# Antibody Fv mutations against a Lar family restriction alleviation protein

The target is a restriction alleviation protein of the Lar family: MKLPVCPDCGLPPEFHWKNYTFGSCSGSLKCPNEHYRVQHSYWAGGKNKARHALEQKWAEAVNKIEVKNG

The starting Fv, numbered sequentially along each chain: VH: EVQLQQSGPGLVKPSQTLSLTCAISGDSITSSDSDWNWIRQSPSRGLEWLGRTFYRSSWRNDYAVSVKSRITINPDTSKNQFSLQLNSVTPEDTAVYYCARAKGKDENDPDSEASDVWGQGTMVTVSS VL: QAVVTQPASVSGSPGQSITISCTGTSSDIGRGNYVSWYQQHPGKAPKLIIYEVSKRPSGISYRFSGSKSGNTASLTISGLQAEDEANYYCSSYADGPSFGGGTKVTVL

Backbone model:
Amino acid sequence: MKLPVCPDCGLPPEFHWKNYTFGSCSGSLKCPNEHYRVQHSYWAGGKNKARHALEQKWAEAVNKIEVKNG
Amino acid sequence: EVQLQQSGPGLVKPSQTLSLTCAISGDSITSSDSDWNWIRQSPSRGLEWLGRTFYRSSWRNDYAVSVKSRITINPDTSKNQFSLQLNSVTPEDTAVYYCARAKGKDENDPDSEASDVWGQGTMVTVSS
Amino acid sequence: QAVVTQPASVSGSPGQSITISCTGTSSDIGRGNYVSWYQQHPGKAPKLIIYEVSKRPSGISYRFSGSKSGNTASLTISGLQAEDEANYYCSSYADGPSFGGGTKVTVL
């Protein structure tokens, strides 16, 4: 999925993944300058599903910003 | 140094509610890097993860399917502690109960690692 | 819910290597790299010794190593020492964590 760039700095967003003991996991998608960030919690083994959820959340967040600023 | 100190009664009667508290020092319960867990251990069932509470922009809870209808885990930010309530207990709930902090490994940082800190354990007996 | 199986006991002499198996299914052990191992001495809380199949937290001896093949994860303790006598639990993940029944390691 092609992701929109950060509307503030024009940089593509980057995934960040954290894995906790007991199988708890967290993913985020944010621009390198941290202007905008989305987050998704999931259980171990669910990373592909979480990646898709983060991509959708990022696209929705950027669209809302661009509509407001448009 | 992060430390977890447990408290609560060691004897509970059948059908009552088991209540335990875990006090945190050296970390904040609202830390975005931490999850706050309850685990129990019995000879018949071994180790069982019961659930967690954690703060990521809002408070969230996850509970094990086996206890989901009976369990509540509550954070208390003013006291920097979290609690376990398990309703309608039976002798099968007899176990040592542990609280634990789980800290996450950042996959984008090669020097980071996952870690855990456990409370001392509380033996809870469910008996008349 | 996922059920993982461990042997009840394993023994070895000082200096030997032993291996503890943790067998699950393609839905848990076989579905990724999220296997953990815990060591528990009598009267103490479990301690994380391996996460993500083969990674060691700081302070854990290189004598502990983890691997996985298919639906079976393995913990190997090389250079067995008296202090390694403990119970060892594996964990897998499906809809939350699931622990094996534990393996008692005896050092002869």

All structures and binding changes here come from a model's prediction of each variant's interface, not from measurement.

## VL P97I

With VL P97I, in CDR-L3, predicted binding is weaker than for the starting design, which remains the reference. The proline rests against target F22 and W43. The isoleucine variant cannot be placed with confidence, so we can only infer that the compact, rigid ring suits this spot better than a branched chain.

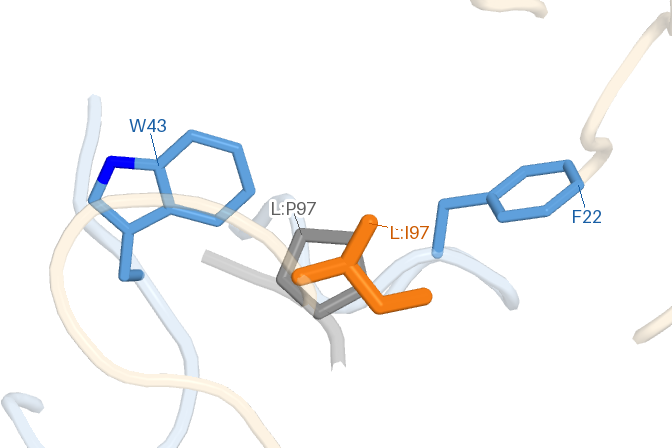
VL P97I near target F22 and W43, with the old side chain gray, the new one orange and target residues blue. Throughout, dashed lines are the polar contacts of just the one model drawn; some don't hold up in repeat predictions, and the text doesn't count them.

## VH A102S + VH K105Y

VH A102S + VH K105Y, both in CDR-H3, raises predicted affinity and becomes the reference. The alanine only leans on target T21 and F22, whereas serine hydrogen bonds to both the side chain and backbone of T21. The tyrosine keeps the lysine's backbone hydrogen bond with target N19 and adds packing there. Either mutation could outweigh the contacts lost elsewhere, to target H16, K18 and Y20.

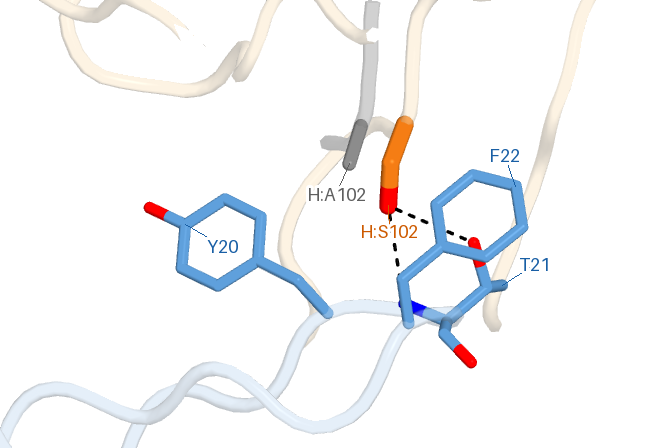
VH A102S beside target Y20, T21 and F22.

## VH D35G

Computed binding drops sharply with VH D35G, in CDR-H1. The aspartate lies against target Y20 and hydrogen bonds to target S24. Glycine has no side chain for either job and may loosen the loop, though the model finds no reliable pose to confirm this.

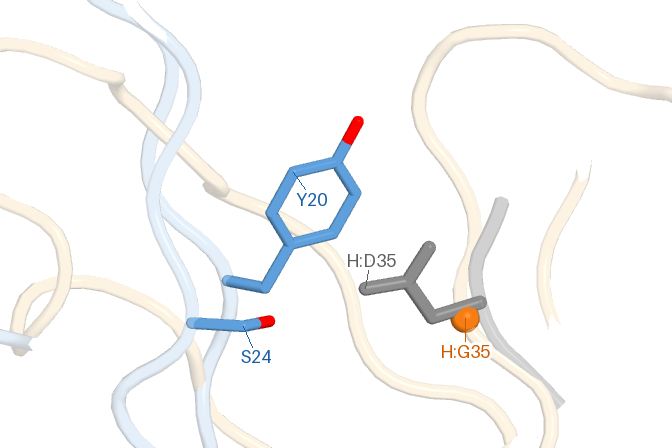
VH D35G laid onto the earlier design's pose, with target Y20 and S24.

## VH D106Q + VL Y34F

The modelled interaction gets stronger with VH D106Q + VL Y34F, and both are carried forward. In CDR-H3, the aspartate only grazes target H16 and W17, while the longer glutamine reaches target K18. In CDR-L1, phenylalanine keeps the tyrosine's contact with target A44 and adds N19 and C25, perhaps settling more easily without the hydroxyl. This candidate cannot tell us which mutation matters more.

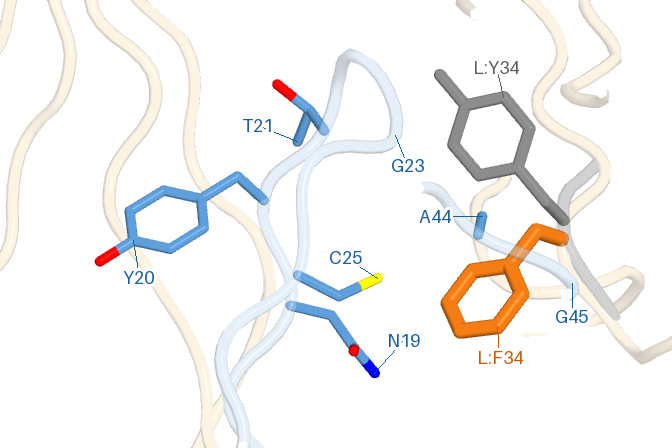
VL Y34F among target residues including N19, C25 and A44.

## VH D35V + VH E107D

For VH D35V + VH E107D, the predicted effect is strongly negative, and the pose is uncertain. Valine cannot make the aspartate's hydrogen bond to target S24. In CDR-H3, the glutamate contacts target W17 and N19 and forms a salt bridge with K47, which a shorter acid may struggle to reach. The earlier glycine result makes VH position 35 a suspect, without proving it responsible.

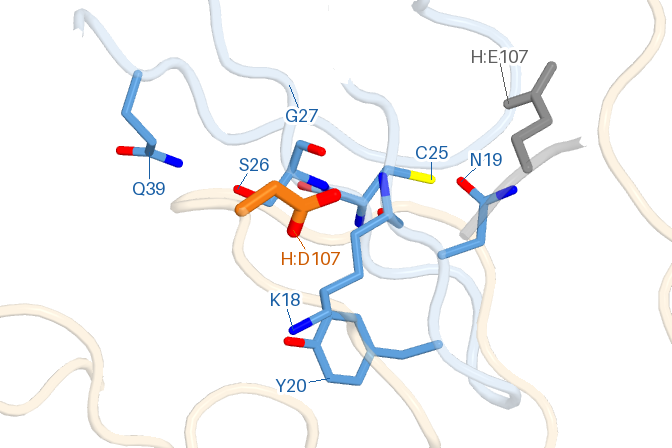
VH E107D laid onto the earlier design's pose, with target residues including K18, N19 and Y20.

## VH S32N

VH S32N leaves predicted affinity about the same, so the reference stands. Both serine and asparagine at this CDR-H1 position only brush target K18 and Y20, and the amide finds no new partner.

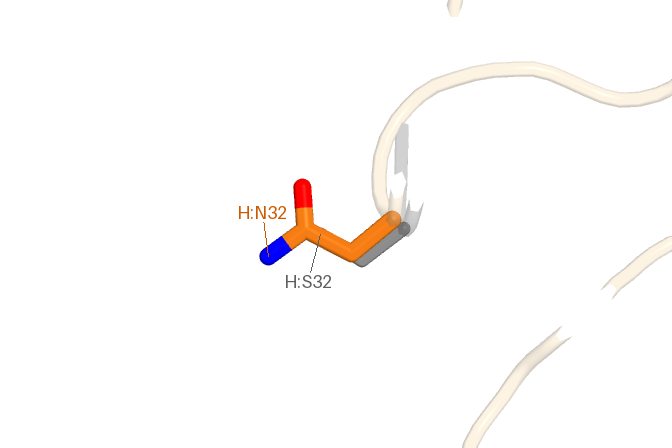
VH S32N, with no target residue close enough to draw.

## VH N37F

Predicted affinity is lower with VH N37F. Asparagine and phenylalanine at this CDR-H1 position both touch target F22, but the larger ring seems to crowd its surroundings. VH W49 loses F22, and VL Y93 loses a hydrogen bond to the target T21 backbone. New contacts with target Y20, S41 and W43 apparently do not compensate.

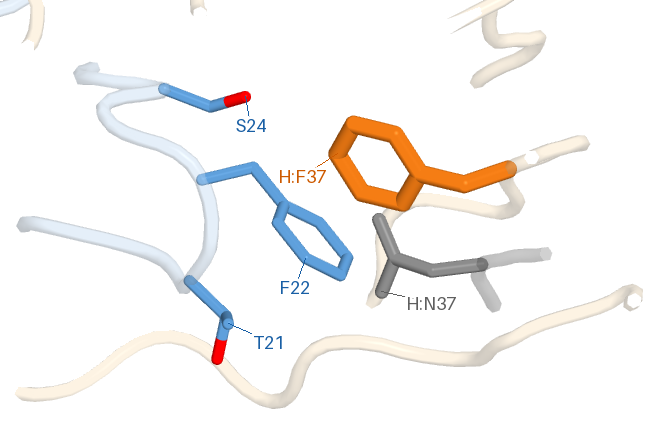
VH N37F beside target T21, F22 and S24.

## VH S32M

Computed binding hardly moves with VH S32M, and the mutation is not kept. Methionine, like serine, stays at the fringe of target K18 and Y20, and VL P97 loses contact with target W43. Neither a polar nor a hydrophobic replacement has found anything to grip here.

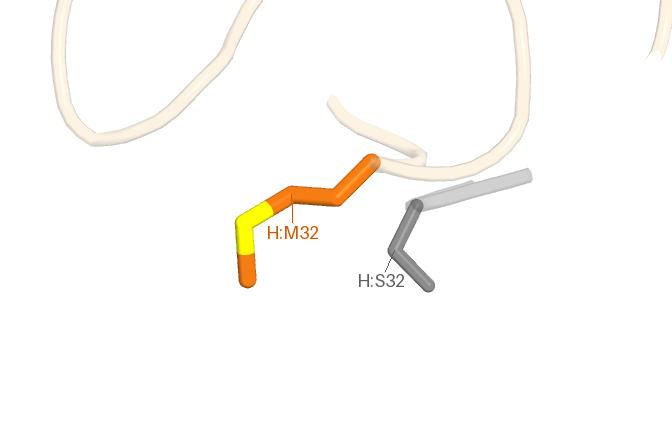
VH S32M, with no target residue near enough to show.

## VL Y93D

VL Y93D, in CDR-L3, makes predicted binding stronger and gives us a new reference. The tyrosine hydrogen bonds to the target T21 backbone and touches F22, G23 and A44, while aspartate keeps only F22 and G23. VH R52 regains target S24, but other packing is lost, so the contacts do not readily explain the gain.

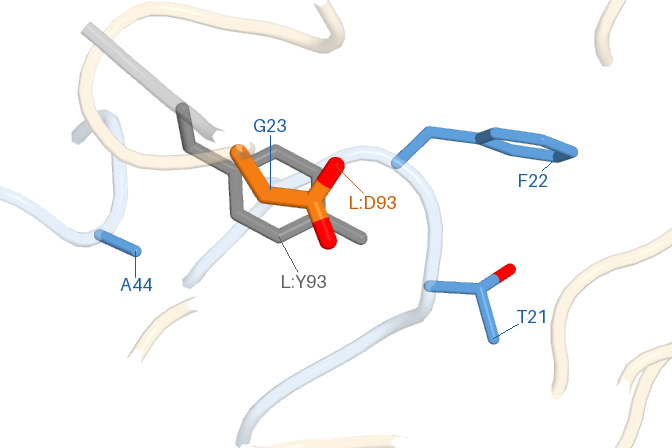
VL Y93D near target T21, F22, G23 and A44.

## VH R56Y + VL F34N

The modelled interaction gets much weaker with VH R56Y + VL F34N. In CDR-H2, the arginine's hydrogen bond to target Y20 disappears, and tyrosine lies against target R37 and Q39 instead. The VL asparagine keeps target A44, gives up G45 and bonds to the Y20 backbone. Losing the arginine, the VL aromatic ring or both could account for the result.

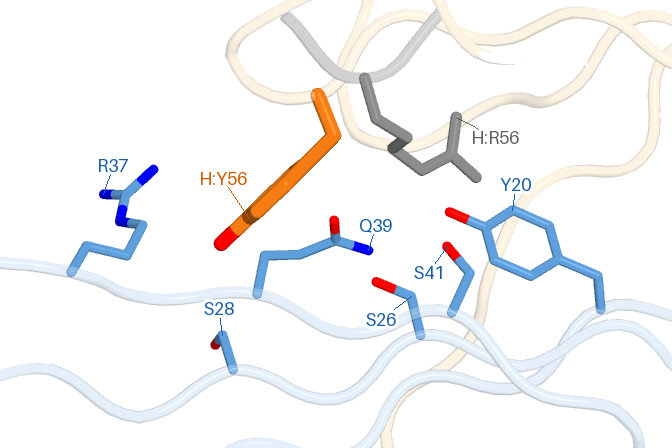
VH R56Y with target residues including Y20, R37 and Q39.

## VH G104Q + VL D95N

VH G104Q + VL D95N lowers predicted affinity by a large margin. The CDR-H3 glycine just skirts target K18, N19 and Y20; glutamine presses against K18 and Y20 and hydrogen bonds to the latter. Meanwhile VH D33 loses its salt bridge with K18, and VL F99 loses target F22, suggesting that the added bulk disturbs the fit. In CDR-L3, asparagine remains as marginal to target W43 as the aspartate.

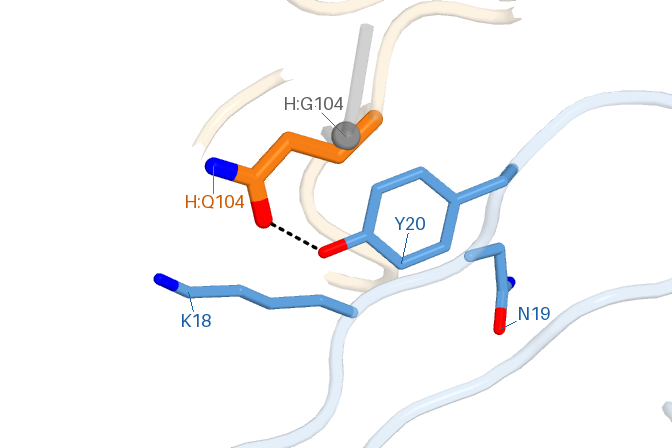
VH G104Q beside target K18, N19 and Y20.

## VH E107A + VL D95T

The predicted effect of VH E107A + VL D95T is neutral, and the reference is unchanged. Alanine gives up the glutamate's contacts with target W17, its hydrogen bond to N19 and its salt bridge with K47. Threonine stays at the edge of target W43, while VL P97 regains that residue. Unless the mutations offset each other, the glutamate contributes less than its contacts suggest.

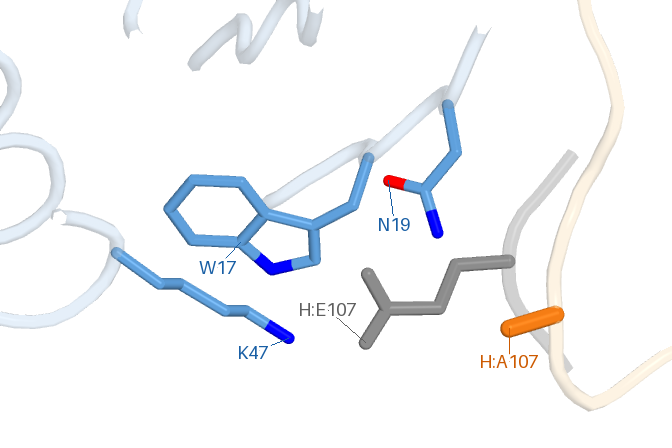
VH E107A with target W17, N19 and K47.

## VH D35W

With VH D35W, predicted binding is essentially unchanged, so the aspartate stays. Tryptophan trades the hydrogen bond to target S24 for one to Y20, and spreads over Y20, S24 and S26. The charge is evidently dispensable. Set beside glycine and the valine-containing candidate, this suggests the site favors a side chain that can both pack and hydrogen bond.

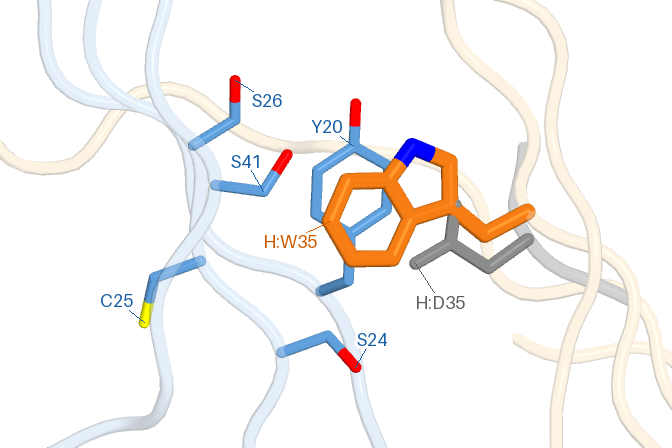
VH D35W with target residues including Y20, S24 and S26.

## VL A94G

Computed binding goes down with VL A94G. The alanine is only loosely near target A44, and glycine is just as loosely near G45 and G46. These contacts explain little, though glycine may make CDR-L3 too flexible.

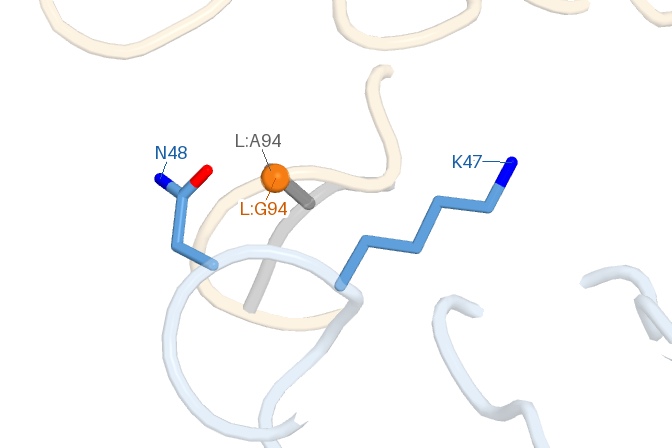
VL A94G with the old binder laid onto the new pose, showing target K47 and N48.

## VH G104S + VL G96E

Predicted binding is far weaker for VH G104S + VL G96E. Serine makes contact with target K18 and Y20, where glycine only comes close. In CDR-L3, the glutamate lies near target G45 and G46 rather than W43, without engaging them. Either glycine may be needed for loop shape. Both candidates that replace VH G104 fare badly, but each carries a second mutation.

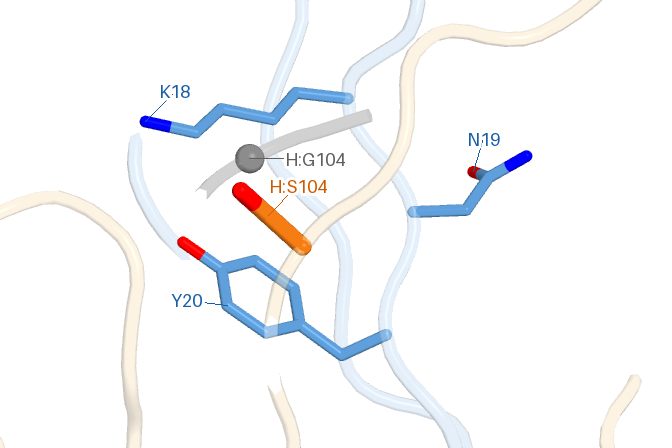
VH G104S beside target K18, N19 and Y20.

## VH S102L + VH A114L

VH S102L + VH A114L, both in CDR-H3, has a strongly negative predicted effect. Leucine at 102 replaces the serine's hydrogen bonds to target T21 with packing against T21 and F22. Leucine at 114 also moves against T21, which the alanine hardly reaches. VH A100 and VH W118 both lose target F22, so the extra bulk probably unseats that ring.

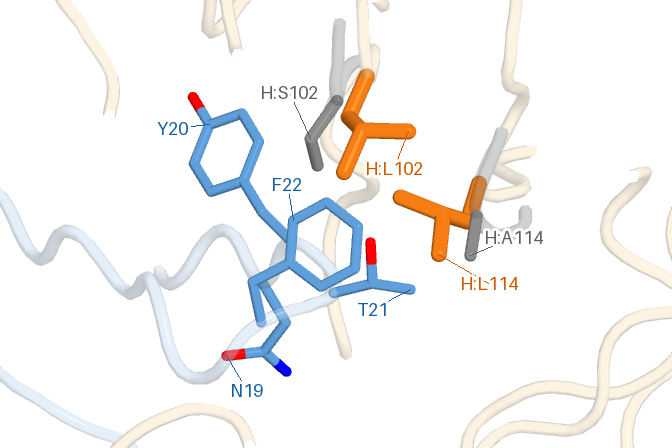
VH S102L + VH A114L near target N19, Y20, T21 and F22.

## VL D95S

Predicted affinity is higher with VL D95S, which becomes the reference. The aspartate only grazes target W43, whereas the serine's backbone hydrogen bonds to the backbone of target A44. VH D116 also gains a hydrogen bond and packing with target T21. Asparagine and threonine, each tried with another mutation, do not make the A44 bond, so serine's small size may matter more than removal of the charge.

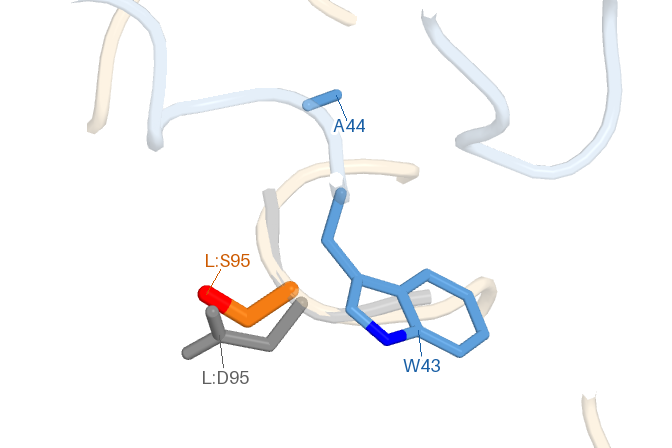
VL D95S beside target W43 and A44.

## VH I29V

VH I29V makes no real difference to computed binding and is not kept. Neither isoleucine nor valine at this CDR-H1 position has a stable contact with the target.

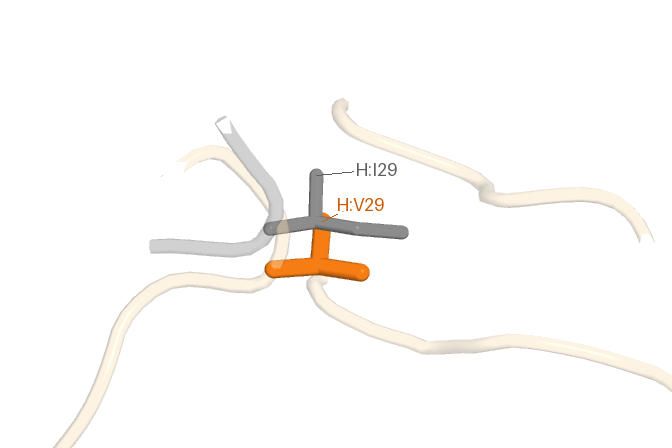
VH I29V, with no target residue within drawing distance.

## The resulting design and what the target favors

The best design carries VH A102S + VH K105Y + VH D106Q + VL Y34F + VL Y93D + VL D95S. Its predicted binding is far stronger than the starting design's, and its interface is modelled with confidence.

Its sequence is: VH: EVQLQQSGPGLVKPSQTLSLTCAISGDSITSSDSDWNWIRQSPSRGLEWLGRTFYRSSWRNDYAVSVKSRITINPDTSKNQFSLQLNSVTPEDTAVYYCARSKGYQENDPDSEASDVWGQGTMVTVSS VL: QAVVTQPASVSGSPGQSITISCTGTSSDIGRGNFVSWYQQHPGKAPKLIIYEVSKRPSGISYRFSGSKSGNTASLTISGLQAEDEANYYCSSDASGPSFGGGTKVTVL

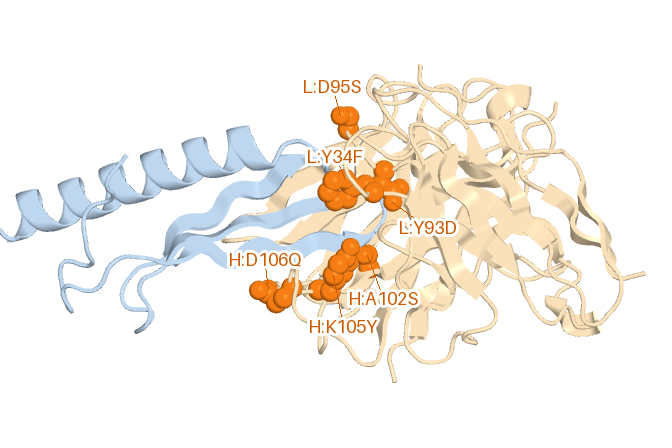
The final complex, with the target pale blue, the binder pale orange and side chains that differ from the start as orange spheres.

The predictions favor a binder that cradles target F22 between its two domains, using VH N37, I39, W49, A100 and W118 together with VL P97 and F99. Extra bulk around this ring is best avoided, as at VH 37 or at VH 102 and 114 together. Target T21 suits small polar partners, namely VH S102 and D116.

Along target K18 to Y20, the favored arrangement has a salt bridge from VH D33 to K18, VH Y105 against N19 and Y20, and a hydrogen bond from VH R56 to Y20. VH 35 appears to need both packing and hydrogen bonding, which aspartate or tryptophan can supply. Target W43 rests against VH W49, R52 and D62, while A44 takes packing from VL F34 and a backbone bond from VL S95. At VL 93, aspartate is preferred to tyrosine, for reasons that remain unclear.

The predictions also favor keeping VL A94 and P97 and, less certainly, the glycines at VH 104 and VL 96. The mutations tried at VH 29 and 32 offer nothing, and the salt bridge from VH E107 to target K47 may be dispensable. Added contacts alone are a poor guide here, especially when they come at the expense of those around target F22.